Single mutations in a minibinder against a SUN domain-containing protein 2-like target

Target, SUN domain-containing protein 2-like from Otophysi: MALIHHRADDVGMADYALESFGASVISSTETYKTKYCKVFGISLWCRNHGPETVLQPGVVPGQCWAFRGSQGYLLISLSYPVHITHVTLEHMPVVLSPTAHIRSAPRDFAVYGMMNEKEEGDLLGIFTYDQNGESLQTFKIPDPLSKVYSLCDLRILSNWGHPKHTCVYRFRVHSQPSSR

Starting binder, 68 residues: GDDEDIERLLKLAYDFPQFDDFELVLSKMTPRQREVFEELVKRNKIDVSSKEDQLEVLIELIQALIFQ

Predicted complex (target, then binder):
């Protein structure tokens, strides 16, 4: 059975980081694998949630890409080169947290636009995912450049207090012309 | 703490075929874990009358606890 959360999508913008439309992961921080998955050895309940999960629809509690610590990155090949105007970051709803907290959620993160893996990239913005806000949060790039980017680097700079890992559920990249 | 809860719920899942009664399964959860369990059932519209469905929701709860 696939658990798919039907969410009210208040973002009416195409997602150029969507895997099904051709986006992919180029590289990322190494995936954290919990010791608890090894205890049962059963694929039923302990799935390898690689970084590609971040580019896939559906936010199911516990089914996220995790990395050790509070800092990590995910370099994405976009499905089409675009002017990046917004990004969206989503986490599991707090109501489904068995501790009533989302400490593993990203806190501060930076978004870079790039044309190739070799360049440092252009910093598009630094944002804070509000642990007290809506589960799905959209961030407008301040003063967006007129450049077109084929890659997007998501850099997680901190989390909301989990001492061992950080968990990323879904990240989206948008291009919405302001005057159309 | 969280490790103790994770280990206890993992044991519950491992021993699950030995339980005859869904209410006994629920009785081994903290109040918050039970609230989340029930919310998962509601959102996924699962009929918890079958042991397979009950175990599935328990596994989801455990995964949520591990990665919260």
């Amino acid at each position: 059975m696939a658990l798919i959360h039907h969410r009210a999508d208040d973002v009416g913008m195409a997602d150029y980081a969507l895997e099904s439309f051709g986006a992919s992961v180029i590289s990322s921080t190494e995936t954290y694998k919990t010791k608890y998955c090894k205890v049962f050895g059963i694929s039923l309940w302990c799935r390898n949630h690689g970084p590609e999960t971040v580019l896939q629809p559906g936010v199911v509690p516990g089914q996220c890409w995790a990395f050790r610590g509070s800092q990590g990155y995910l370099l994405i090949s976009l499905s089409y080169p675009v002017h990046i105007t917004h990004v969206t970051l989503e986490h599991m709803p707090v109501v489904l947290s068995p501790t009533a907290h989302i400490r593993s959620a990203p806190r501060d993160f930076a978004v870079y636009g790039m044309m190739n893996e070799k360049e440092e990239g252009d910093l598009l913005g630094i944002f804070t995912y509000d642990q007290n806000g809506e589960s799905l949060q959209t961030f407008k790039i301040p003063d967006p450049l007129s450049k077109v980017y084929s890659l997007c680097d998501l850099r997680i700079l901190s989390n909301w207090g989990h001492p061992k890992h950080t968990c990323v559920y879904r990240f989206r990249v948008h291009s919405q012309p302001s005057s159309r | 703490g969280d490790d103790e809860d994770i280990e206890r719920l993992l044991k519950l899942a491992y021993d699950f075929p030995q339980f005859d009664d869904f209410e006994l399964v629920l009785s081994k959860m903290t109040p918050r874990q039970r609230e989340v369990f029930e919310e998962l059932v509601k959102r996924n519209k699962i009929d918890v009358s079958s042991k397979e469905d009950q175990l599935e929701v328990l596994i989801e709860l455990i995964q949520a606890l591990i990665f919260q």

The site had several parts. The binder's first helix lay against target Tyr36 and Phe40, and its third helix followed the target loop from Val94 to Ala100. Its fourth helix reached target Trp45, Pro61 and Pro98, while its short C-terminal tail met target Gly62, Cys64, Thr99 and Ser104. All structures were computer models, and all binding outcomes were predictions drawn from them rather than measurements.

1. The starting design received alanine in place of Leu65, a fourth-helix residue that rested on target Pro98. The mutation was predicted to benefit binding, and the variant became the current lead. Ala65 still touched Pro98. A methyl group apparently sufficed here, and the smaller side chain may have let the helix sit more comfortably against the rigid proline ring.

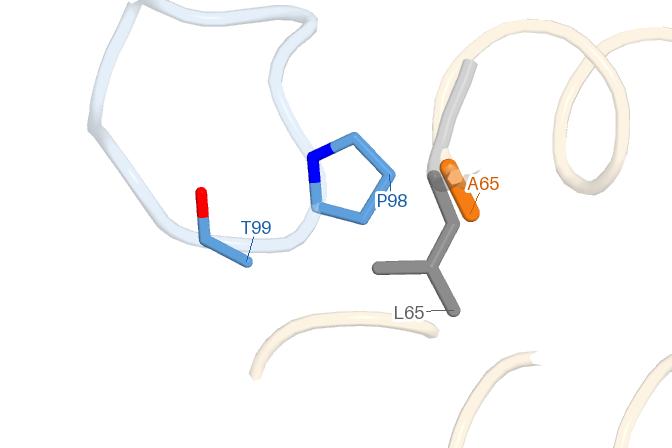
Alanine in place of binder Leu65 beside target Pro98 and Thr99, with the old side chain in gray, the new one in orange and target residues in blue. Here and below, any dashes link polar atoms that lie close in one sampled model; the discussion ignores those that don't recur across predictions.

2. Serine was introduced in place of Leu10, which in the current lead extended from the first helix to target Tyr36 and Ile42. The computed verdict was an impaired binder. Ser10 touched target Phe40 instead, and binder Glu7 and Phe67 lost their respective contacts with target Tyr36 and Cys37. A small polar residue probably could not cover the hydrophobic patch that leucine had occupied.

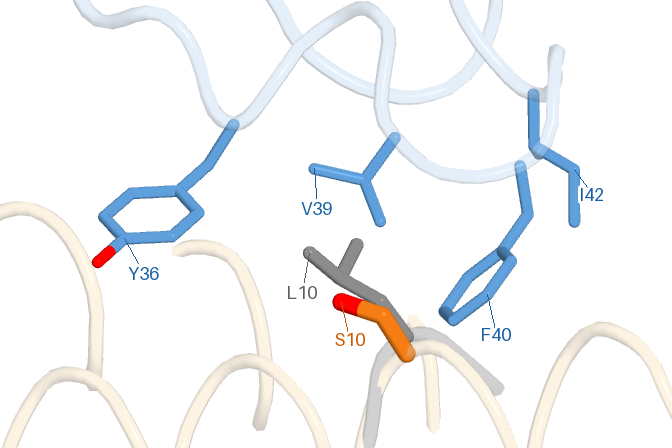
Serine in place of binder Leu10, with target Tyr36, Val39, Phe40 and Ile42.

3. The next variant had leucine in place of Gln68, the C-terminal residue, which hydrogen-bonded to target Ser97 and Thr99 and, through its backbone, to Ser104. Relative to the current lead, the predicted outcome was a loss. Leu68 lay against Thr99 and made a backbone hydrogen bond to target His91, but the original bonds were gone. Leucine's side chain cannot form hydrogen bonds, which likely made it a poor match for these polar neighbors.

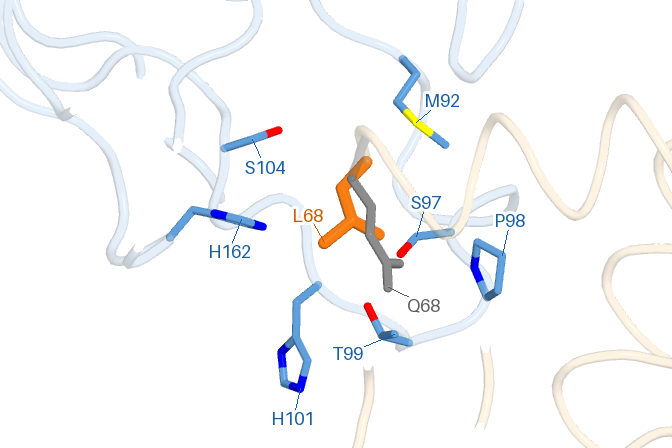
Leucine in place of binder Gln68, among target residues including Ser97, Thr99, His101 and Ser104.

4. The third helix received tyrosine in place of Arg32, which hydrogen-bonded to the backbone of target Val94, Val95 and Ser97 and lay across Pro98 and Ala100. In the modelled complex, this variant bound less favorably than the current lead. Tyr32 retained the Pro98 and Ala100 contacts but bonded only to Ser97. Arginine's guanidinium group can donate to several backbone carbonyls at once, which a lone hydroxyl presumably could not replace.

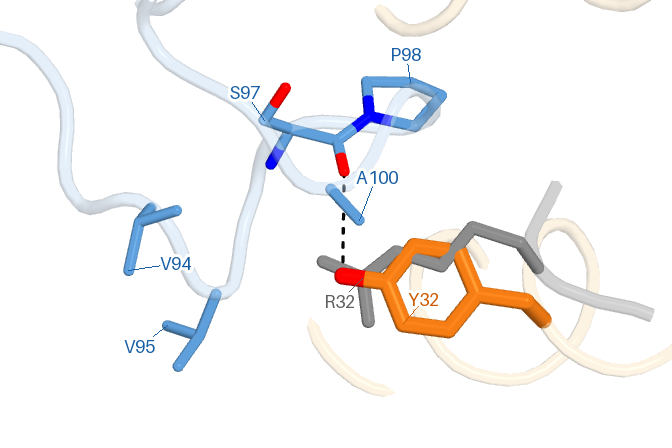
Tyrosine in place of binder Arg32, with target Val94, Val95, Ser97, Pro98 and Ala100.

5. Phenylalanine was tried in place of Tyr14, a first-helix residue that only grazed target Trp45. The mutation was predicted to be neutral for binding, and the current lead was retained. Phe14 settled against target Ile42, and binder Phe67 gained a contact with target Cys167. The tyrosine hydroxyl therefore seemed dispensable, and the added contacts brought no evident advantage.

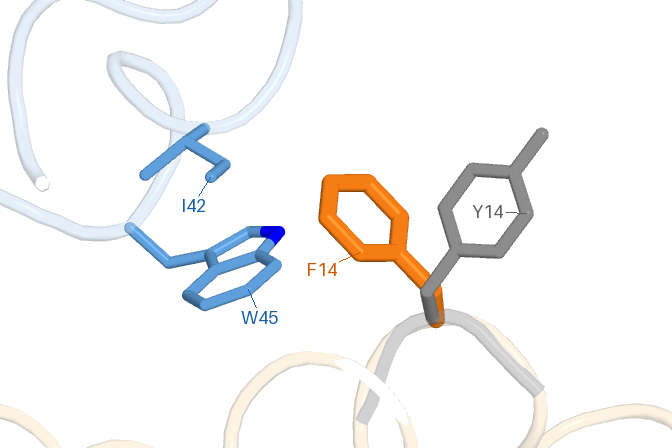
Phenylalanine in place of binder Tyr14, with target Ile42 and Trp45.

6. The tail received leucine in place of Phe67, which nestled among target Thr34, Cys37, Gly62, Cys64 and Ala66 and made a backbone hydrogen bond to Ser104. The models judged the variant an impaired binder. Leu67 kept Gly62, Cys64 and the Ser104 bond and reached target His165, but lost Thr34, Cys37 and Ala66. The salt bridge from binder Asp3 to target Lys164 also disappeared. The pocket probably needed the breadth of an aromatic ring to be filled.

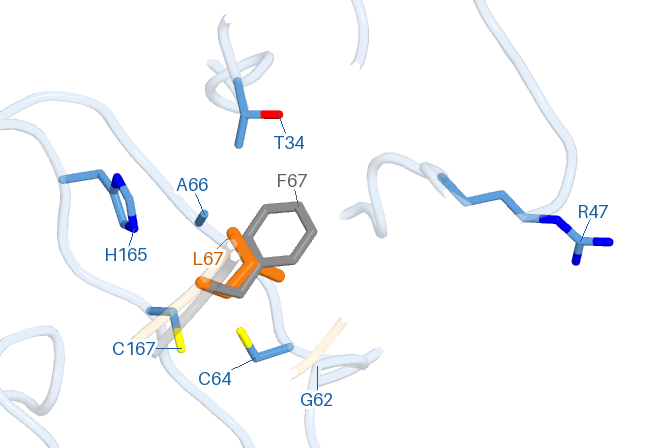
Leucine in place of binder Phe67, among target residues including Thr34, Gly62, Cys64, Ala66 and His165.

7. Glutamate was introduced in place of Ala64, which faced target Pro61 and Pro98 from the fourth helix. Against the current lead, the computed result was a loss. Glu64 touched both prolines and also target Met92, but binder Glu7, Leu10 and Ala13 lost their respective contacts with target Tyr36, Ile42 and Trp45. The longer, charged side chain may have crowded this nonpolar space and disturbed the seating of the first helix.

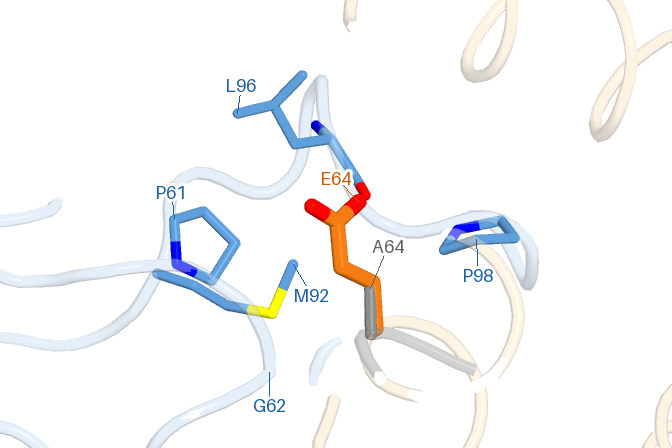
Glutamate in place of binder Ala64, with target Pro61, Gly62, Met92, Leu96 and Pro98.

8. Another variant carried isoleucine in place of Leu10, the first-helix contact with target Tyr36 and Ile42. It was modelled as binding about as favorably as the current lead, and was not carried forward. Ile10 kept both contacts, while binder Tyr14 gained contacts with target Ile42 and Trp45 and a hydrogen bond to the Ile42 backbone. Taken with the serine result, this suggested that hydrophobic bulk mattered more than exact branching.

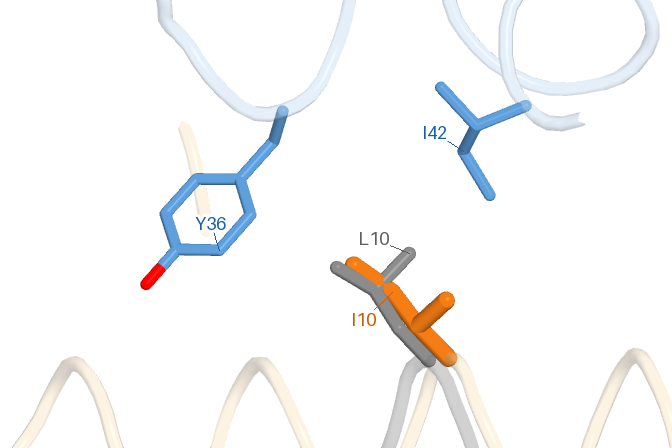
Isoleucine in place of binder Leu10, with target Tyr36 and Ile42.

9. The third helix received lysine in place of Val36, which sat against target Leu96. The mutation was predicted to be severely detrimental to binding. Lys36 still touched Leu96 and hydrogen-bonded to the backbone of target Val95, but the binder shifted on the target. Binder Ile6 and Glu7 lost target Tyr36, and binder Asp3 lost its salt bridge to target Lys164. Accommodating a long, charged chain at a close hydrophobic contact probably forced the displacement, at a cost the new bond could not repay.

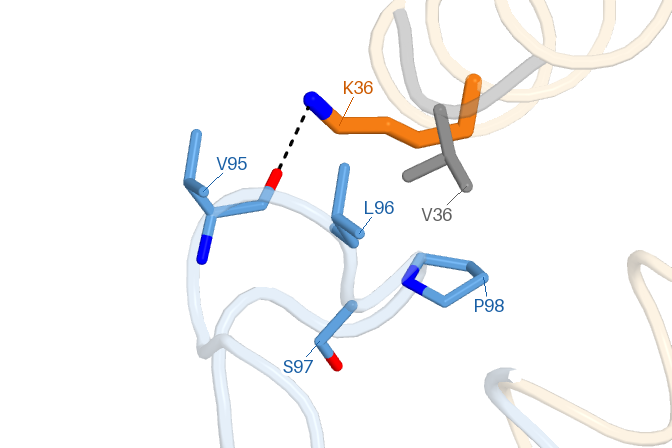
Lysine in place of binder Val36, with target Val95, Leu96, Ser97 and Pro98.

10. Asparagine was tried in place of Glu56, a fourth-helix residue without any persistent contact with the target. The predicted verdict was an equivalent binder, so the current lead stood. Asn56 likewise made no lasting contact, which probably explained why removing the charge mattered so little.

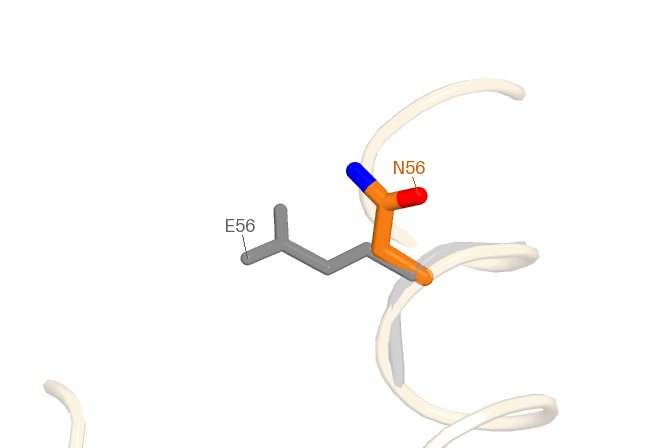
Asparagine in place of binder Glu56, with no target residue near enough to be drawn.

11. The first helix received glutamine in place of Glu7, which leaned against target Tyr36. The computed comparison with the current lead was a draw, and the mutation was not kept. Gln7 only brushed Tyr36, and both the salt bridge from binder Asp3 to target Lys164 and the contact of binder Phe67 with target Cys37 lapsed. These interactions evidently contributed little in this setting.

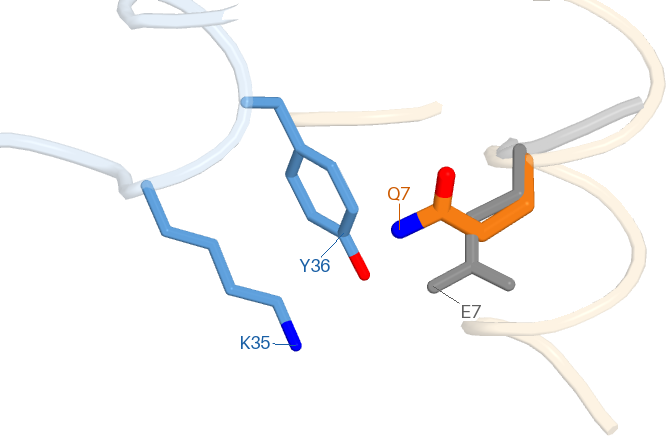
Glutamine in place of binder Glu7, with target Lys35 and Tyr36.

12. The C-terminus received asparagine in place of Gln68, the hydrogen-bonding partner of target Ser97, Thr99 and Ser104. In the models, the variant bound more favorably than the current lead and replaced it, so Ala65 and Asn68 were both carried forward. Asn68 hydrogen-bonded to target Thr99 and His101 and, through its backbone, to His91 and Ser104. Binder Leu10 also gained target Trp45, and binder Val36 gained target Pro98. Unlike leucine, asparagine preserved the amide, and its shorter reach probably suited the surrounding polar groups better than glutamine's did.

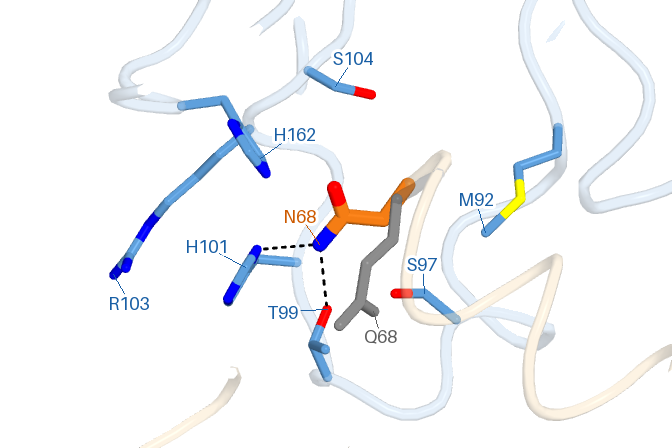
Asparagine in place of binder Gln68, among target residues including Ser97, Thr99, His101 and Ser104.

13. Glutamine was introduced in place of Ala64, the fourth-helix contact with target Pro61 and Pro98. Applied to the current lead, it was predicted to be strongly detrimental to binding. Gln64 still touched both prolines, but binder Leu10 and Ala13 lost target Trp45. Since neutral glutamine, like glutamate, fared poorly, size or polarity was a likelier cause than charge. The contacts did not explain why this penalty was larger.

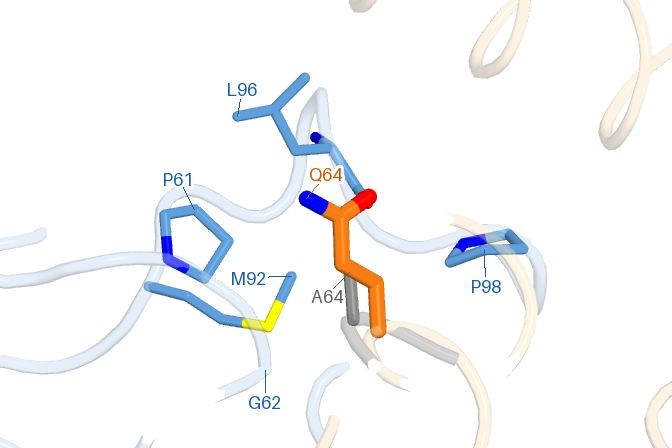
Glutamine in place of binder Ala64, with target Pro61, Gly62, Met92, Leu96 and Pro98.

14. The next variant had histidine in place of Leu40, one of the third-helix residues surrounding target Leu96. The models classed it as an impaired binder. His40 scarcely reached Leu96, and binder Val36 lost target Pro98, although binder Arg43 gained target Pro93. The flat, polar imidazole was probably a poorer partner for an aliphatic side chain than leucine had been.

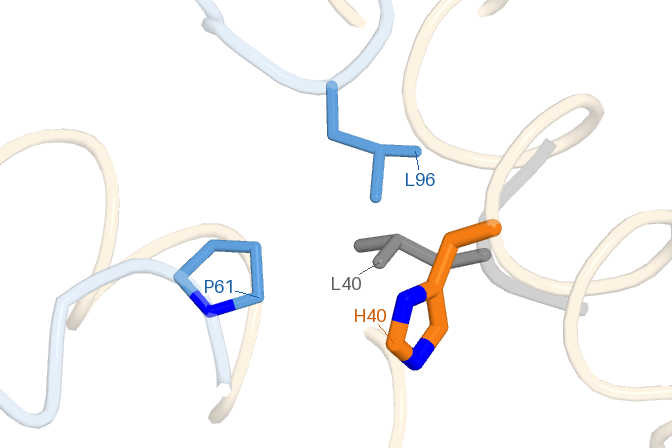
Histidine in place of binder Leu40, with target Pro61 and Leu96.

15. Alanine was tried in place of Glu39, which also met target Leu96 from the third helix. The predicted outcome was neither gain nor loss, and the current lead was retained. Ala39 made only glancing contact with Leu96, and no other contacts changed. Position 39 thus appeared peripheral, with binder Val36 and Leu40 probably supplying the more useful packing.

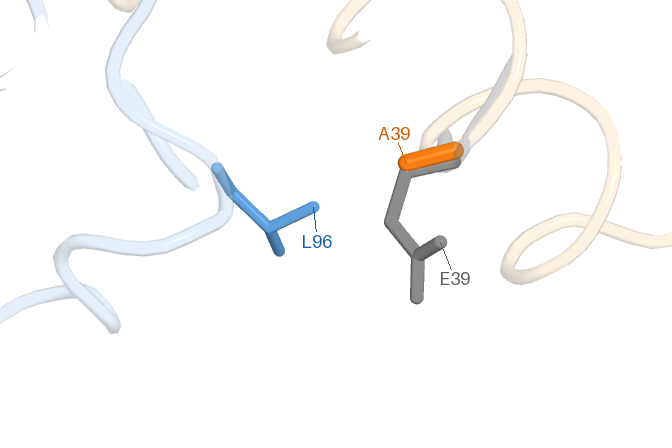
Alanine in place of binder Glu39, with target Leu96.

16. The third helix received leucine in place of Gln33, which lay only just within reach of target Pro98. This variant was computed to bind less favorably than the current lead. Leu33 made fuller contact with Pro98, but binder Arg32 lost its own contact with that proline. The leucine may have competed with its neighbor for the same surface, so that added hydrophobicity disturbed an existing fit.

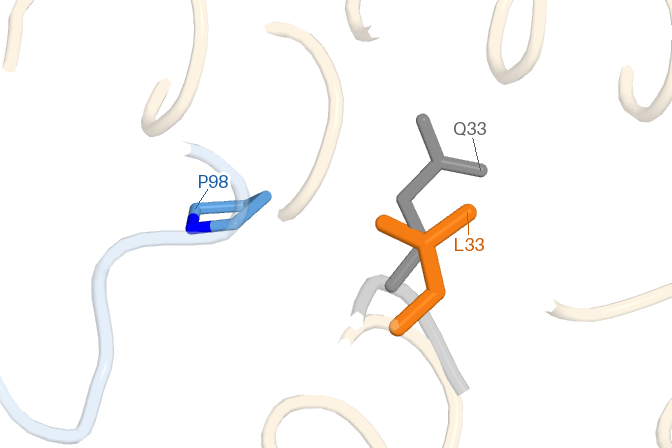
Leucine in place of binder Gln33, with target Pro98.

17. Tyrosine in place of Arg32 was examined again, now alongside Asn68. Here the arginine bonded to the backbone of target Val94 and Ser97 and lay across Pro98 and Ala100. The mutation was predicted to be detrimental to binding. Tyr32 kept the Ser97 bond and the contacts with Pro98 and Ala100 but lost Val94, and binder Leu10 lost target Trp45. The same result in both backgrounds supported the inference that arginine's wider hydrogen bonding mattered.

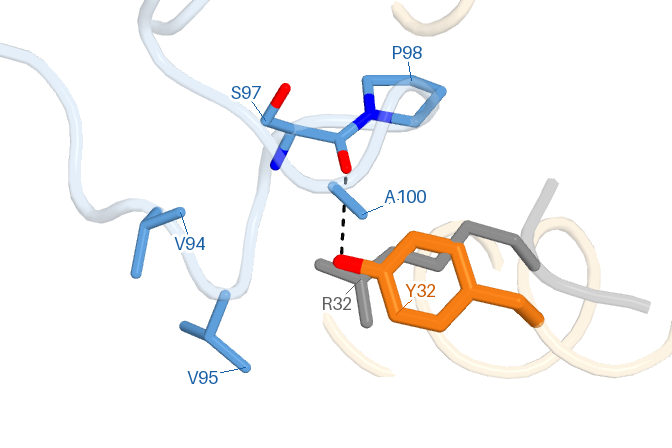
Tyrosine in place of binder Arg32 in the Asn68 background, with target Val94, Val95, Ser97, Pro98 and Ala100.

The best design overall was variant 12, with alanine in place of Leu65 and asparagine in place of Gln68. It was predicted to bind better than the starting design, and its interface was modelled with confidence.

Final binder: GDDEDIERLLKLAYDFPQFDDFELVLSKMTPRQREVFEELVKRNKIDVSSKEDQLEVLIELIQAAIFN

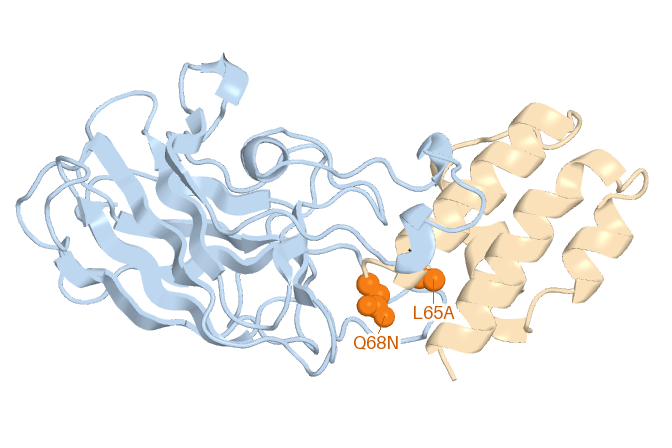
The whole final complex, with the target in pale blue, the binder in pale orange and the side chains that differ from the start as orange spheres.

The predictions favored a binder that fitted closely along the target loop from Val94 to Ala100. This called for arginine at binder position 32 to bond with the loop's backbone, aliphatic residues at 36 and 40 against target Leu96, and small alanines at 64 and 65 against target Pro98. In the tail, they favored an aromatic ring at 67 for the pocket around target Gly62 and Cys64, and a short amide at 68 for target Thr99 and His101. On the first helix, position 10 needed a sizeable hydrophobic residue against target Tyr36, with leucine and isoleucine serving about equally. Binder positions 7, 14, 39 and 56 tolerated the mutations tried.

The models disfavored long polar or charged side chains at binder positions 36 and 64, polar replacements at 10 and 40, tyrosine at 32, and leucine at 33, 67 or 68. Several of these mutations created new contacts and still lowered predicted binding, so a side chain's fit to its surroundings appeared to count for more than how much of the target it touched.